The surface this binder covers is rich in aspartate and glutamate, spread over β-strands and neighbouring loops that also carry a histidine and a tryptophan. It belongs to an OB-fold domain-containing protein from the bacterium Actinobacillus.

Target sequence: MKKVLVLTTLLSLSATSVANFEGPAAQQGGFSGEGTKTPPTSVAQALEAWDDAPVKLTGYITKQIDHDEFYFKDASGEIKIEVEDHAWNGQNVTPKDKITIEGKVDKNDWGKSSIDVYSIKK

The starting design is a 77-residue helical minibinder: SNAESVRLIRGTLAEKETALRIAETFEELYTLEGSPEALRRARSLRKMIAGVRKRIAKKRKALAKYEAAAAIDAANQ

In silico complex, binder last:
Amino acid sequence: MKKVLVLTTLLSLSATSVANFEGPAAQQGGFSGEGTKTPPTSVAQALEAWDDAPVKLTGYITKQIDHDEFYFKDASGEIKIEVEDHAWNGQNVTPKDKITIEGKVDKNDWGKSSIDVYSIKK
Amino acid sequence: SNAESVRLIRGTLAEKETALRIAETFEELYTLEGSPEALRRARSLRKMIAGVRKRIAKKRKALAKYEAAAAIDAANQ
Repeated sequence: MKKVLVLTTLLSLSATSVANFEGPAAQQGGFSGEGTKTPPTSVAQALEAWDDAPVKLTGYITKQIDHDEFYFKDASGEIKIEVEDHAWNGQNVTPKDKITIEGKVDKNDWGKSSIDVYSIKK
Repeated sequence: SNAESVRLIRGTLAEKETALRIAETFEELYTLEGSPEALRRARSLRKMIAGVRKRIAKKRKALAKYEAAAAIDAANQ
């Protein structure tokens, strides 16, 4: 509960444009027109994706939580990742290394989505 | 270090175990309530509980590995 409050403190970068909701909200309903779900290509998309959605994201590991849990960041946001031992593939990764991760989204009804990572490439 | 990994895993494991107990409590309460909506929530909680239990089991295995390694480090200093 306390950690949720911390995450909300710096979302003050509000849209500076005129955010008039005079557009046709009724026309923005339901269907987006693509017919099939596309795999996430950004952290923001991964956070909203479905459980077990395959992901391939490029960004940085910014913090270690424990031996196999980290925060991963790209331009769109930050997400927790859990890295399989074999995914490192003998690589030494630092926070300065830009990496591509492959994995699957793990959704939680009561918490934030995370990614189970099975492959890292520098 | 192995000792630092032990500390980190213990902290994360304690947090997950607490969340698990809370989820199990709510699942039981929803099951006892028994309304169609409560039973849907209980089913959703059971899926989450199963996933958390698997992650806890994985972390307990990792913890045992790092505790053994840290004990070897201490003996060889």

Nothing here is measured in a laboratory: all structures and effects on binding are a model's predictions.

At the start, the binder's first helix rests L8 and T12 against target D66, with T12 also making a hydrogen bond to it. Binder I9 meets target H67, and binder K16 lies near the like-charged target K80. On the second helix, M48 touches target W110, while A62 and Y66 lie against target H67. Salt bridges run from binder R55 to target E82 and D106, from K58 to E82, and from K59 to D66, D68 and E69.

Each design is built on, and compared with, the best so far, called the reference.

What does E15→Y, on the first helix, do to the starting design?

Prediction: It draws level with the reference in silico. The binder's pose shifts, but neither glutamate nor tyrosine keeps a contact with the target, so the new ring seems to have nothing to work on. E15 stays.

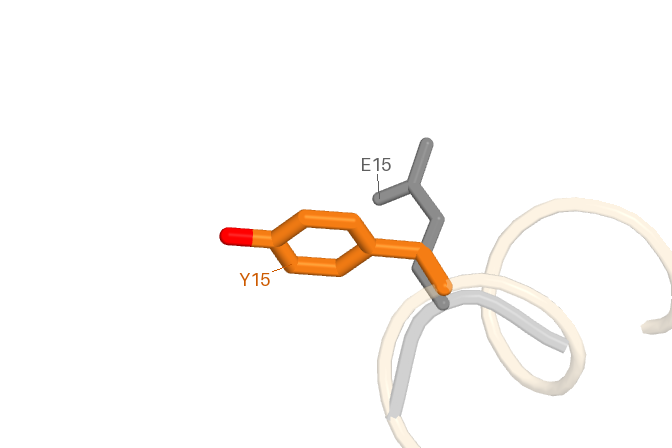
E15→Y, with the old side chain in gray overlaid on the new pose and the new one in orange; target residues, otherwise blue, are too distant to appear. Each close-up shows one of several predicted models, with close polar atoms joined by dashes; some don't hold up in repeat predictions, and the text doesn't count them.

How does I22→M + R55→K, a swap on each helix, fare?

Prediction: This design outperforms the reference in silico by a wide margin and replaces it. The pose shifts, and where I22 had no lasting contact, M22 lies against target W110. Binder K55 keeps arginine's salt bridges to target E82 and D106 and also reaches D116. A flexible methionine can mould itself to an indole ring, and lysine's compact charged tip may fit better among clustered carboxylates. Either could help, and this design cannot apportion the gain.

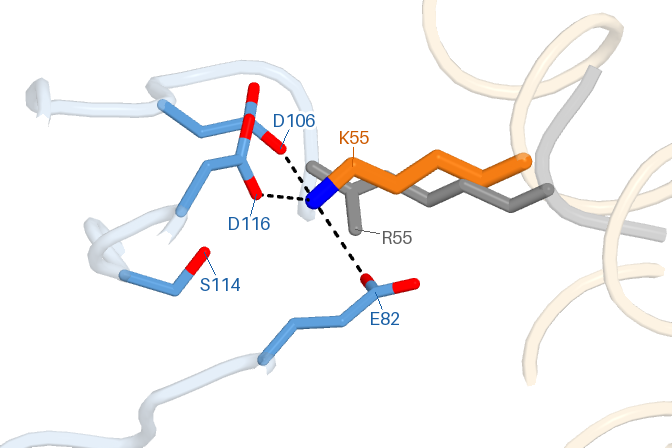
R55→K with target E82, D106, S114 and D116.

What follows from V52→L + K55→Q, both on the second helix?

Prediction: The pair underperforms heavily in silico and is dropped. In the reference, binder V52 grazes target N108 and K55 pairs with target E82, D106 and D116. The variant cannot be placed reliably, so its contacts are unknown. Glutamine can form hydrogen bonds but has no charge to offer those acids, which is a plausible cause, though the swaps are not separated here.

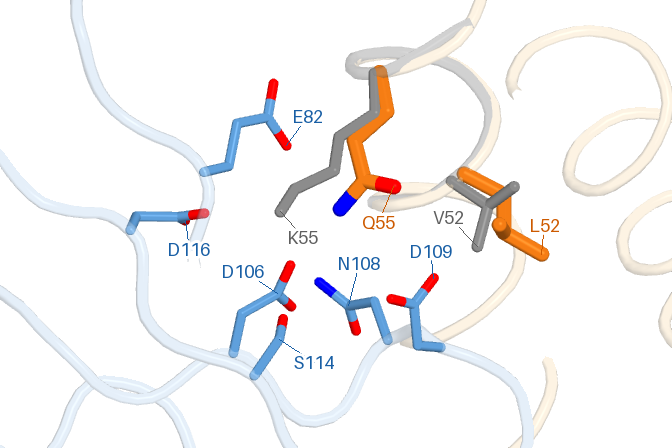
V52→L + K55→Q laid onto the earlier pose, near target E82, D106, N108 and D116.

And M22→L + K59→R?

Prediction: In silico it falls far below the reference, which stands. No dependable pose emerges to show what becomes of M22's contact with target W110, or of K59's salt bridges from the second helix to target D66, D68 and E69. Both swaps preserve chemical class, so shape may be the trouble: leucine branches where methionine does not, and arginine ends in a broader group than lysine.

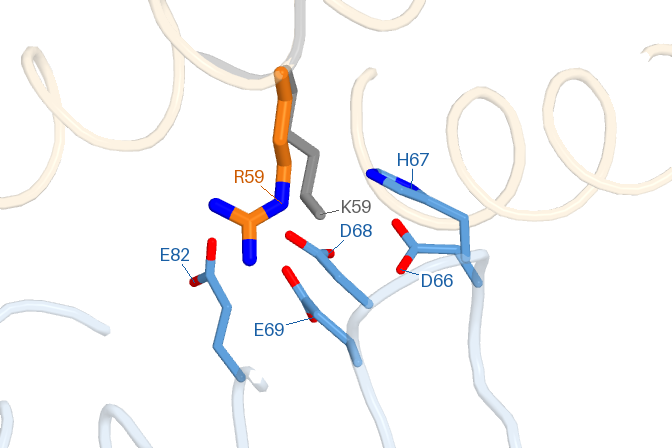
K59→R laid onto the earlier pose, with target D66, H67, D68, E69 and E82.

What does V52→L do alone?

Prediction: It outperforms the reference in silico and is carried forward. Leucine, like valine, only brushes target N108. However, the pose shifts, and salt bridges appear from binder K16 to target E82 and from binder K47 to target D52. The larger, more helix-friendly side chain may act indirectly, by reseating the binder. This also points to K55→Q as the likely liability in the earlier pair.

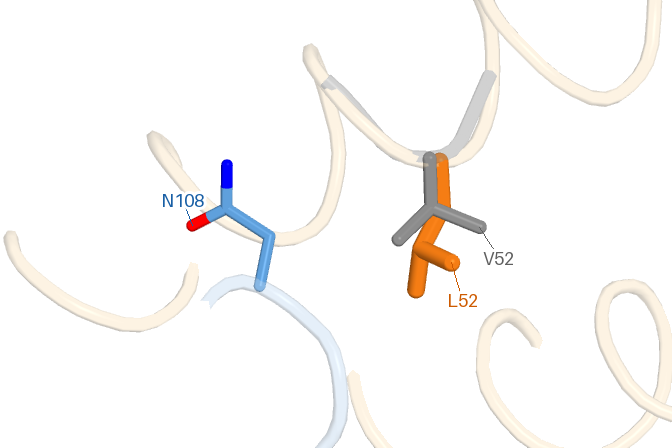
V52→L beside target N108, with the old binder overlaid on the new pose.

With L52 in place, where does M22→I + K59→R land?

Prediction: It underperforms by a long way in silico, and neither swap is kept. I22 still touches target W110, and R59 retains lysine's partners while adding target E82. As the pose shifts, binder T12 gains target I65 and binder K58 pairs with E82, but L8 leaves target D66 and K16 loses E82. Binder A19 trades its backbone hydrogen bond to W110 for simple packing. The rearrangement may cost more than it returns, though the contacts alone do not explain so large a drop.

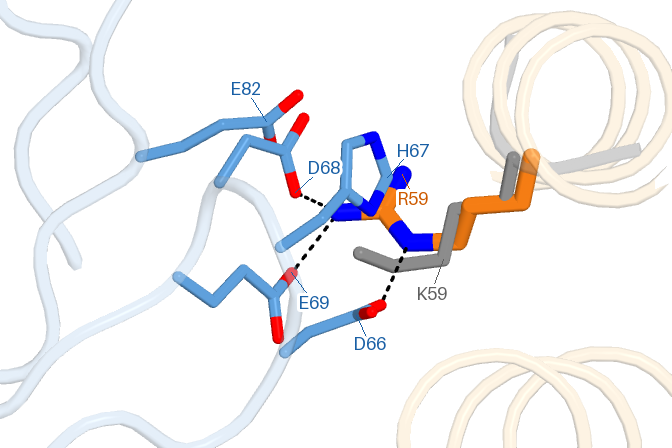
K59→R among target D66, H67, D68, E69 and E82, with the old binder overlaid on the new pose.

What about L52→R + Y66→W, along the second helix?

Prediction: The design underperforms in silico and is set aside. Where leucine skimmed target N108, R52 forms a salt bridge with target D106 and a hydrogen bond to the backbone of target K107. W66 rests on target H67 as tyrosine did. Elsewhere, binder K47 loses its bridges to target D51 and D52, and A19 loses its hydrogen bond to W110. Those losses may outweigh the local gains, and either swap could be responsible.

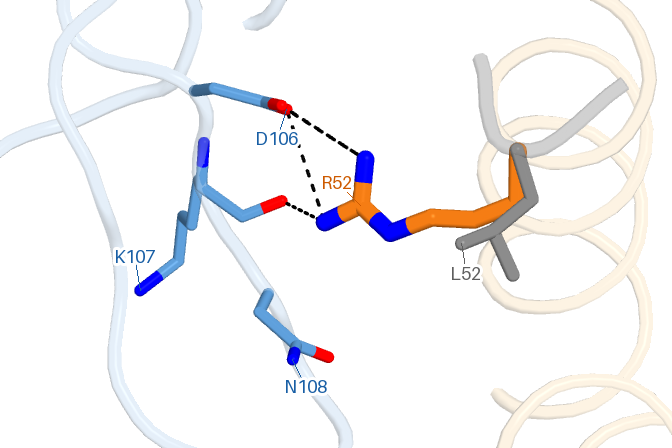
L52→R with target D106, K107 and N108.

How does L8→F + E37→S compare?

Prediction: It underperforms the reference in silico, so L8 and E37 remain. On the first helix, phenylalanine lies against target D66 just as leucine did. Position 37, early in the second helix, holds no target contact either way. The contacts offer no clear explanation, although a bulky ring may suit D66 less well, or serine may weaken the helix.

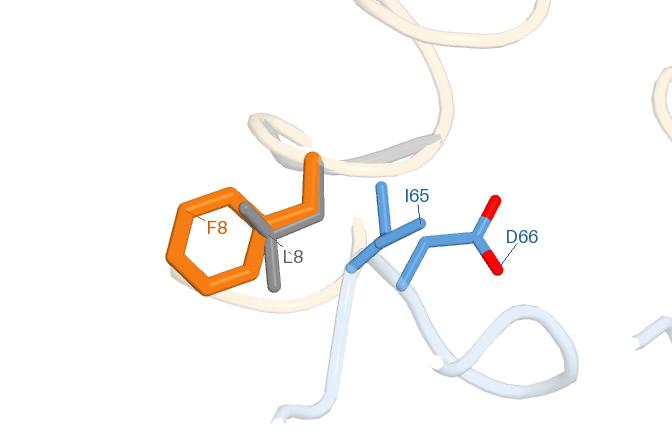
L8→F near target I65 and D66, with the old binder overlaid on the new pose.

What happens when E37→R reverses the charge at that position?

Prediction: The design ties with the reference in silico, and E37 is retained. Neither side chain engages the target, which suggests that positive charge is of little use unless it is placed near an acidic partner.

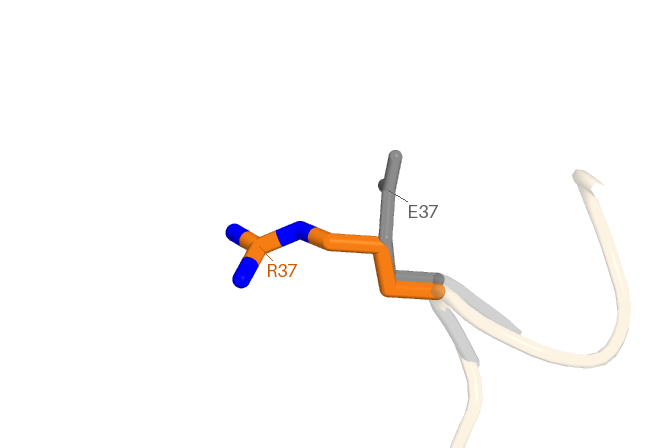
E37→R with the old binder overlaid on the new pose and no target residue close enough to draw.

Does D73→E, near the end of the second helix, change anything?

Prediction: Performance in silico is essentially unchanged, as is the reference. The side chain grows by one methylene and keeps its charge, without a lasting target contact before or after.

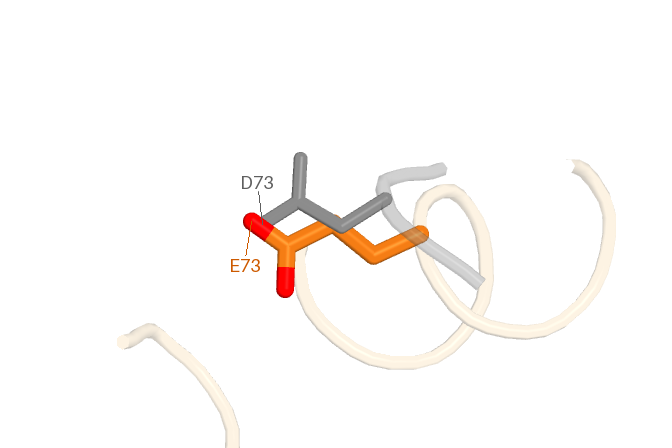
D73→E, with no target residue within drawing range.

What comes of E33→F, at the far end of the first helix?

Prediction: It matches the reference in silico and is not adopted. Replacing an acid with an aromatic ring is a big chemical change, but neither settles against the target, which probably explains the indifference.

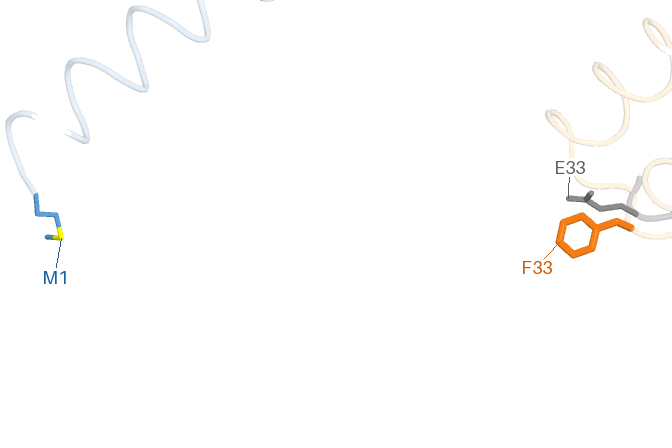
E33→F with target M1.

And V6→I, near the beginning of that helix?

Prediction: The two designs come out about even in silico, so V6 stays. Isoleucine adds a little hydrophobic bulk but, like valine, finds no consistent partner on the target.

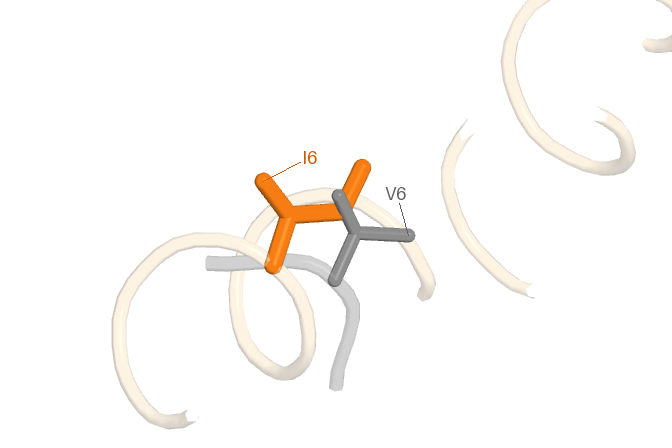
V6→I, with no target residue near enough to show.

What is the effect of A23→K, on the first helix?

Prediction: It neither outperforms nor underperforms in silico, and alanine is kept. A23 sits against target W110, whereas lysine only skims W110 and N108. Binder M48 gains contact with target D109, while A19's hydrogen bond to W110 and K59's packing against target E69 disappear. The changes may roughly cancel.

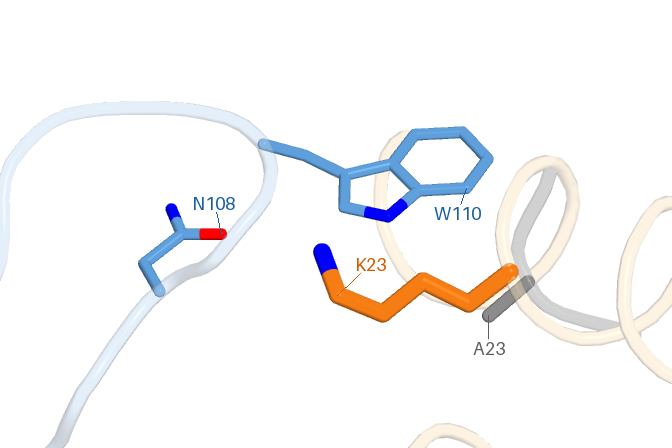
A23→K with target N108 and W110.

How does A23→F + Y66→S turn out?

Prediction: This combination underperforms in silico and is discarded. F23 presses against target N108 and W110, but serine gives up tyrosine's contact with target H67. The pose shifts, and W110 loses both its hydrogen bond with binder A19 and its contact with M48. Crowding around the tryptophan, uncovering the histidine, or both could account for the result.

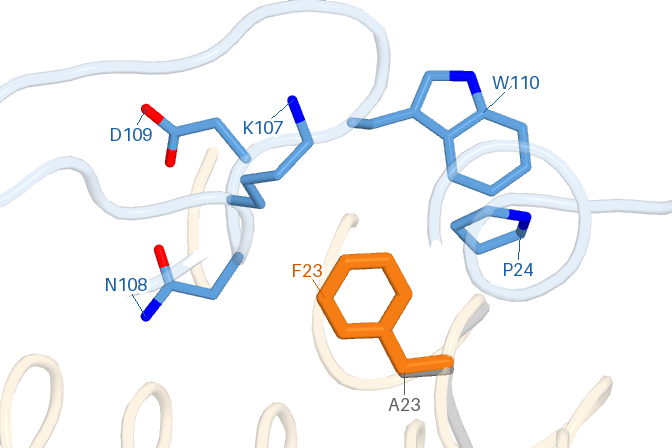
A23→F near target P24, K107, N108, D109 and W110, with the old binder overlaid on the new pose.

What does A38→L, early in the second helix, do?

Prediction: It outperforms the reference in silico and takes its place. Neither residue has a steady partner on the target, so the contacts do not explain the gain. Leucine might improve packing within the binder, but that is conjecture.

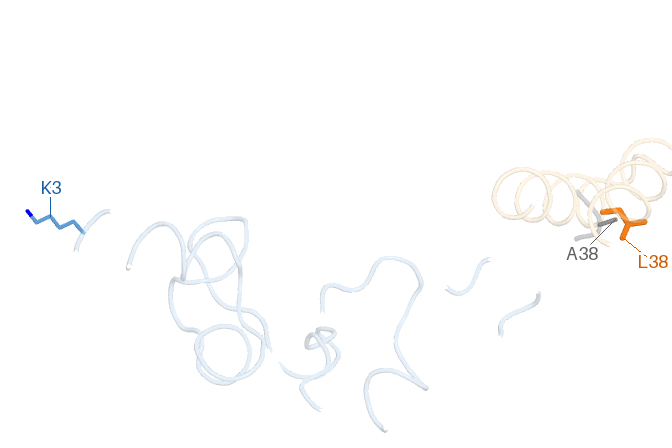
A38→L with target K3.

How does M22→I behave by itself?

Prediction: Isoleucine underperforms methionine in silico, so M22 stays. Both touch target W110, which suggests that the quality of the fit matters: a long, unbranched thioether may follow the ring better than a stiff β-branched side chain. The drop is milder than with M22→I + K59→R, hinting that arginine carried its own cost there, although the reference has since changed.

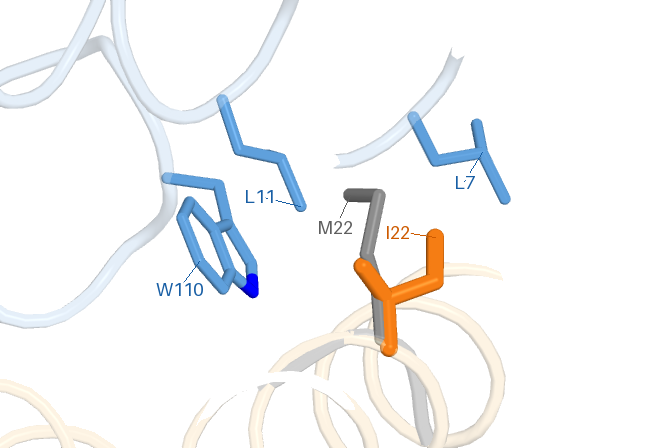
M22→I with target L7, L11 and W110, the old binder overlaid on the new pose.

What of L45→I, on the second helix?

Prediction: In silico, the design underperforms and L45 is retained. Leucine lies against target W110, and isoleucine does not maintain that contact. The two are isomers, so moving the branch toward the backbone seems enough to spoil the fit.

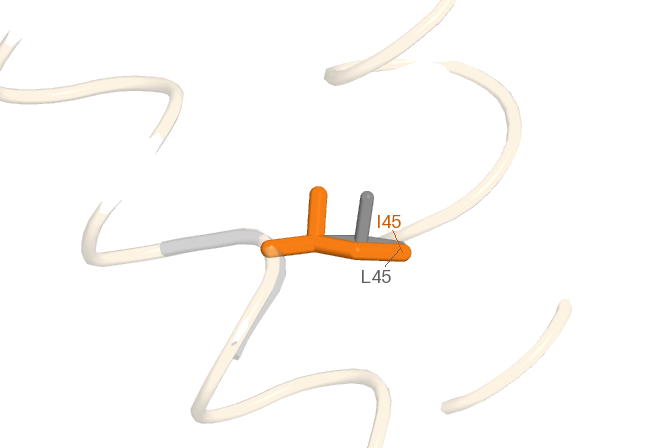
L45→I with the old binder overlaid on the new pose and no target residue in drawing range.

Where does K55→Y, on the same helix, leave the design?

Prediction: It underperforms severely in silico, and lysine stays. K55 lies along target E82 and forms salt bridges with E82, D106 and D116, while the tyrosine variant has no trustworthy pose. As with glutamine, the likely problem is a neutral side chain facing clustered acids, here perhaps made worse by a rigid ring.

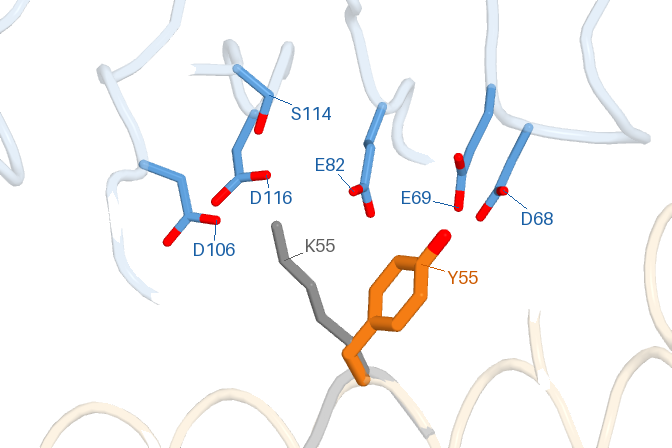
K55→Y laid onto the earlier pose, among target D68, E69, E82, D106, S114 and D116.

The best design overall carries I22→M + A38→L + V52→L + R55→K and far outperforms the starting design in silico, with a confidently predicted interface.

Its sequence is: SNAESVRLIRGTLAEKETALRMAETFEELYTLEGSPELLRRARSLRKMIAGLRKKIAKKRKALAKYEAAAAIDAANQ

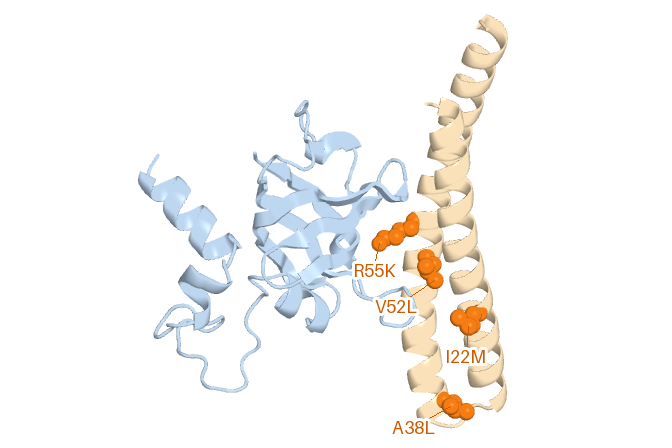
The whole final complex, with the target pale blue, the binder pale orange and side chains that differ from the start as orange spheres.

What, then, does this target want from a binder? The predictions favor lysines placed directly against its acids. Binder K55 meets target E82, D106 and D116, and K59 meets D66, D68 and E69. In support, binder K16 pairs with target E69 and E82, and K47 with D51 and D52. Designs with lysine at 55 and 59 do better than their arginine counterparts, though those comparisons always include another swap.

The predictions also favor a close hydrophobic fit around target W110, built from binder M22, A23, F26, L45 and M48, with a backbone hydrogen bond from A19. Single swaps support methionine at 22 and leucine at 45. At the other end of the interface, binder L8, I9, T12, A62 and Y66 cover target D66 and H67. Leucines at 38 and 52 improve the computed result with little or no direct contact.

The changes to avoid, on these predictions, are neutral residues at 55, isoleucine at 22 or 45, and combinations that add a local contact while disturbing those around W110. The swaps tried alone at binder positions 6, 15, 33, 37 and 73, none of which holds on to the target, make little predicted difference.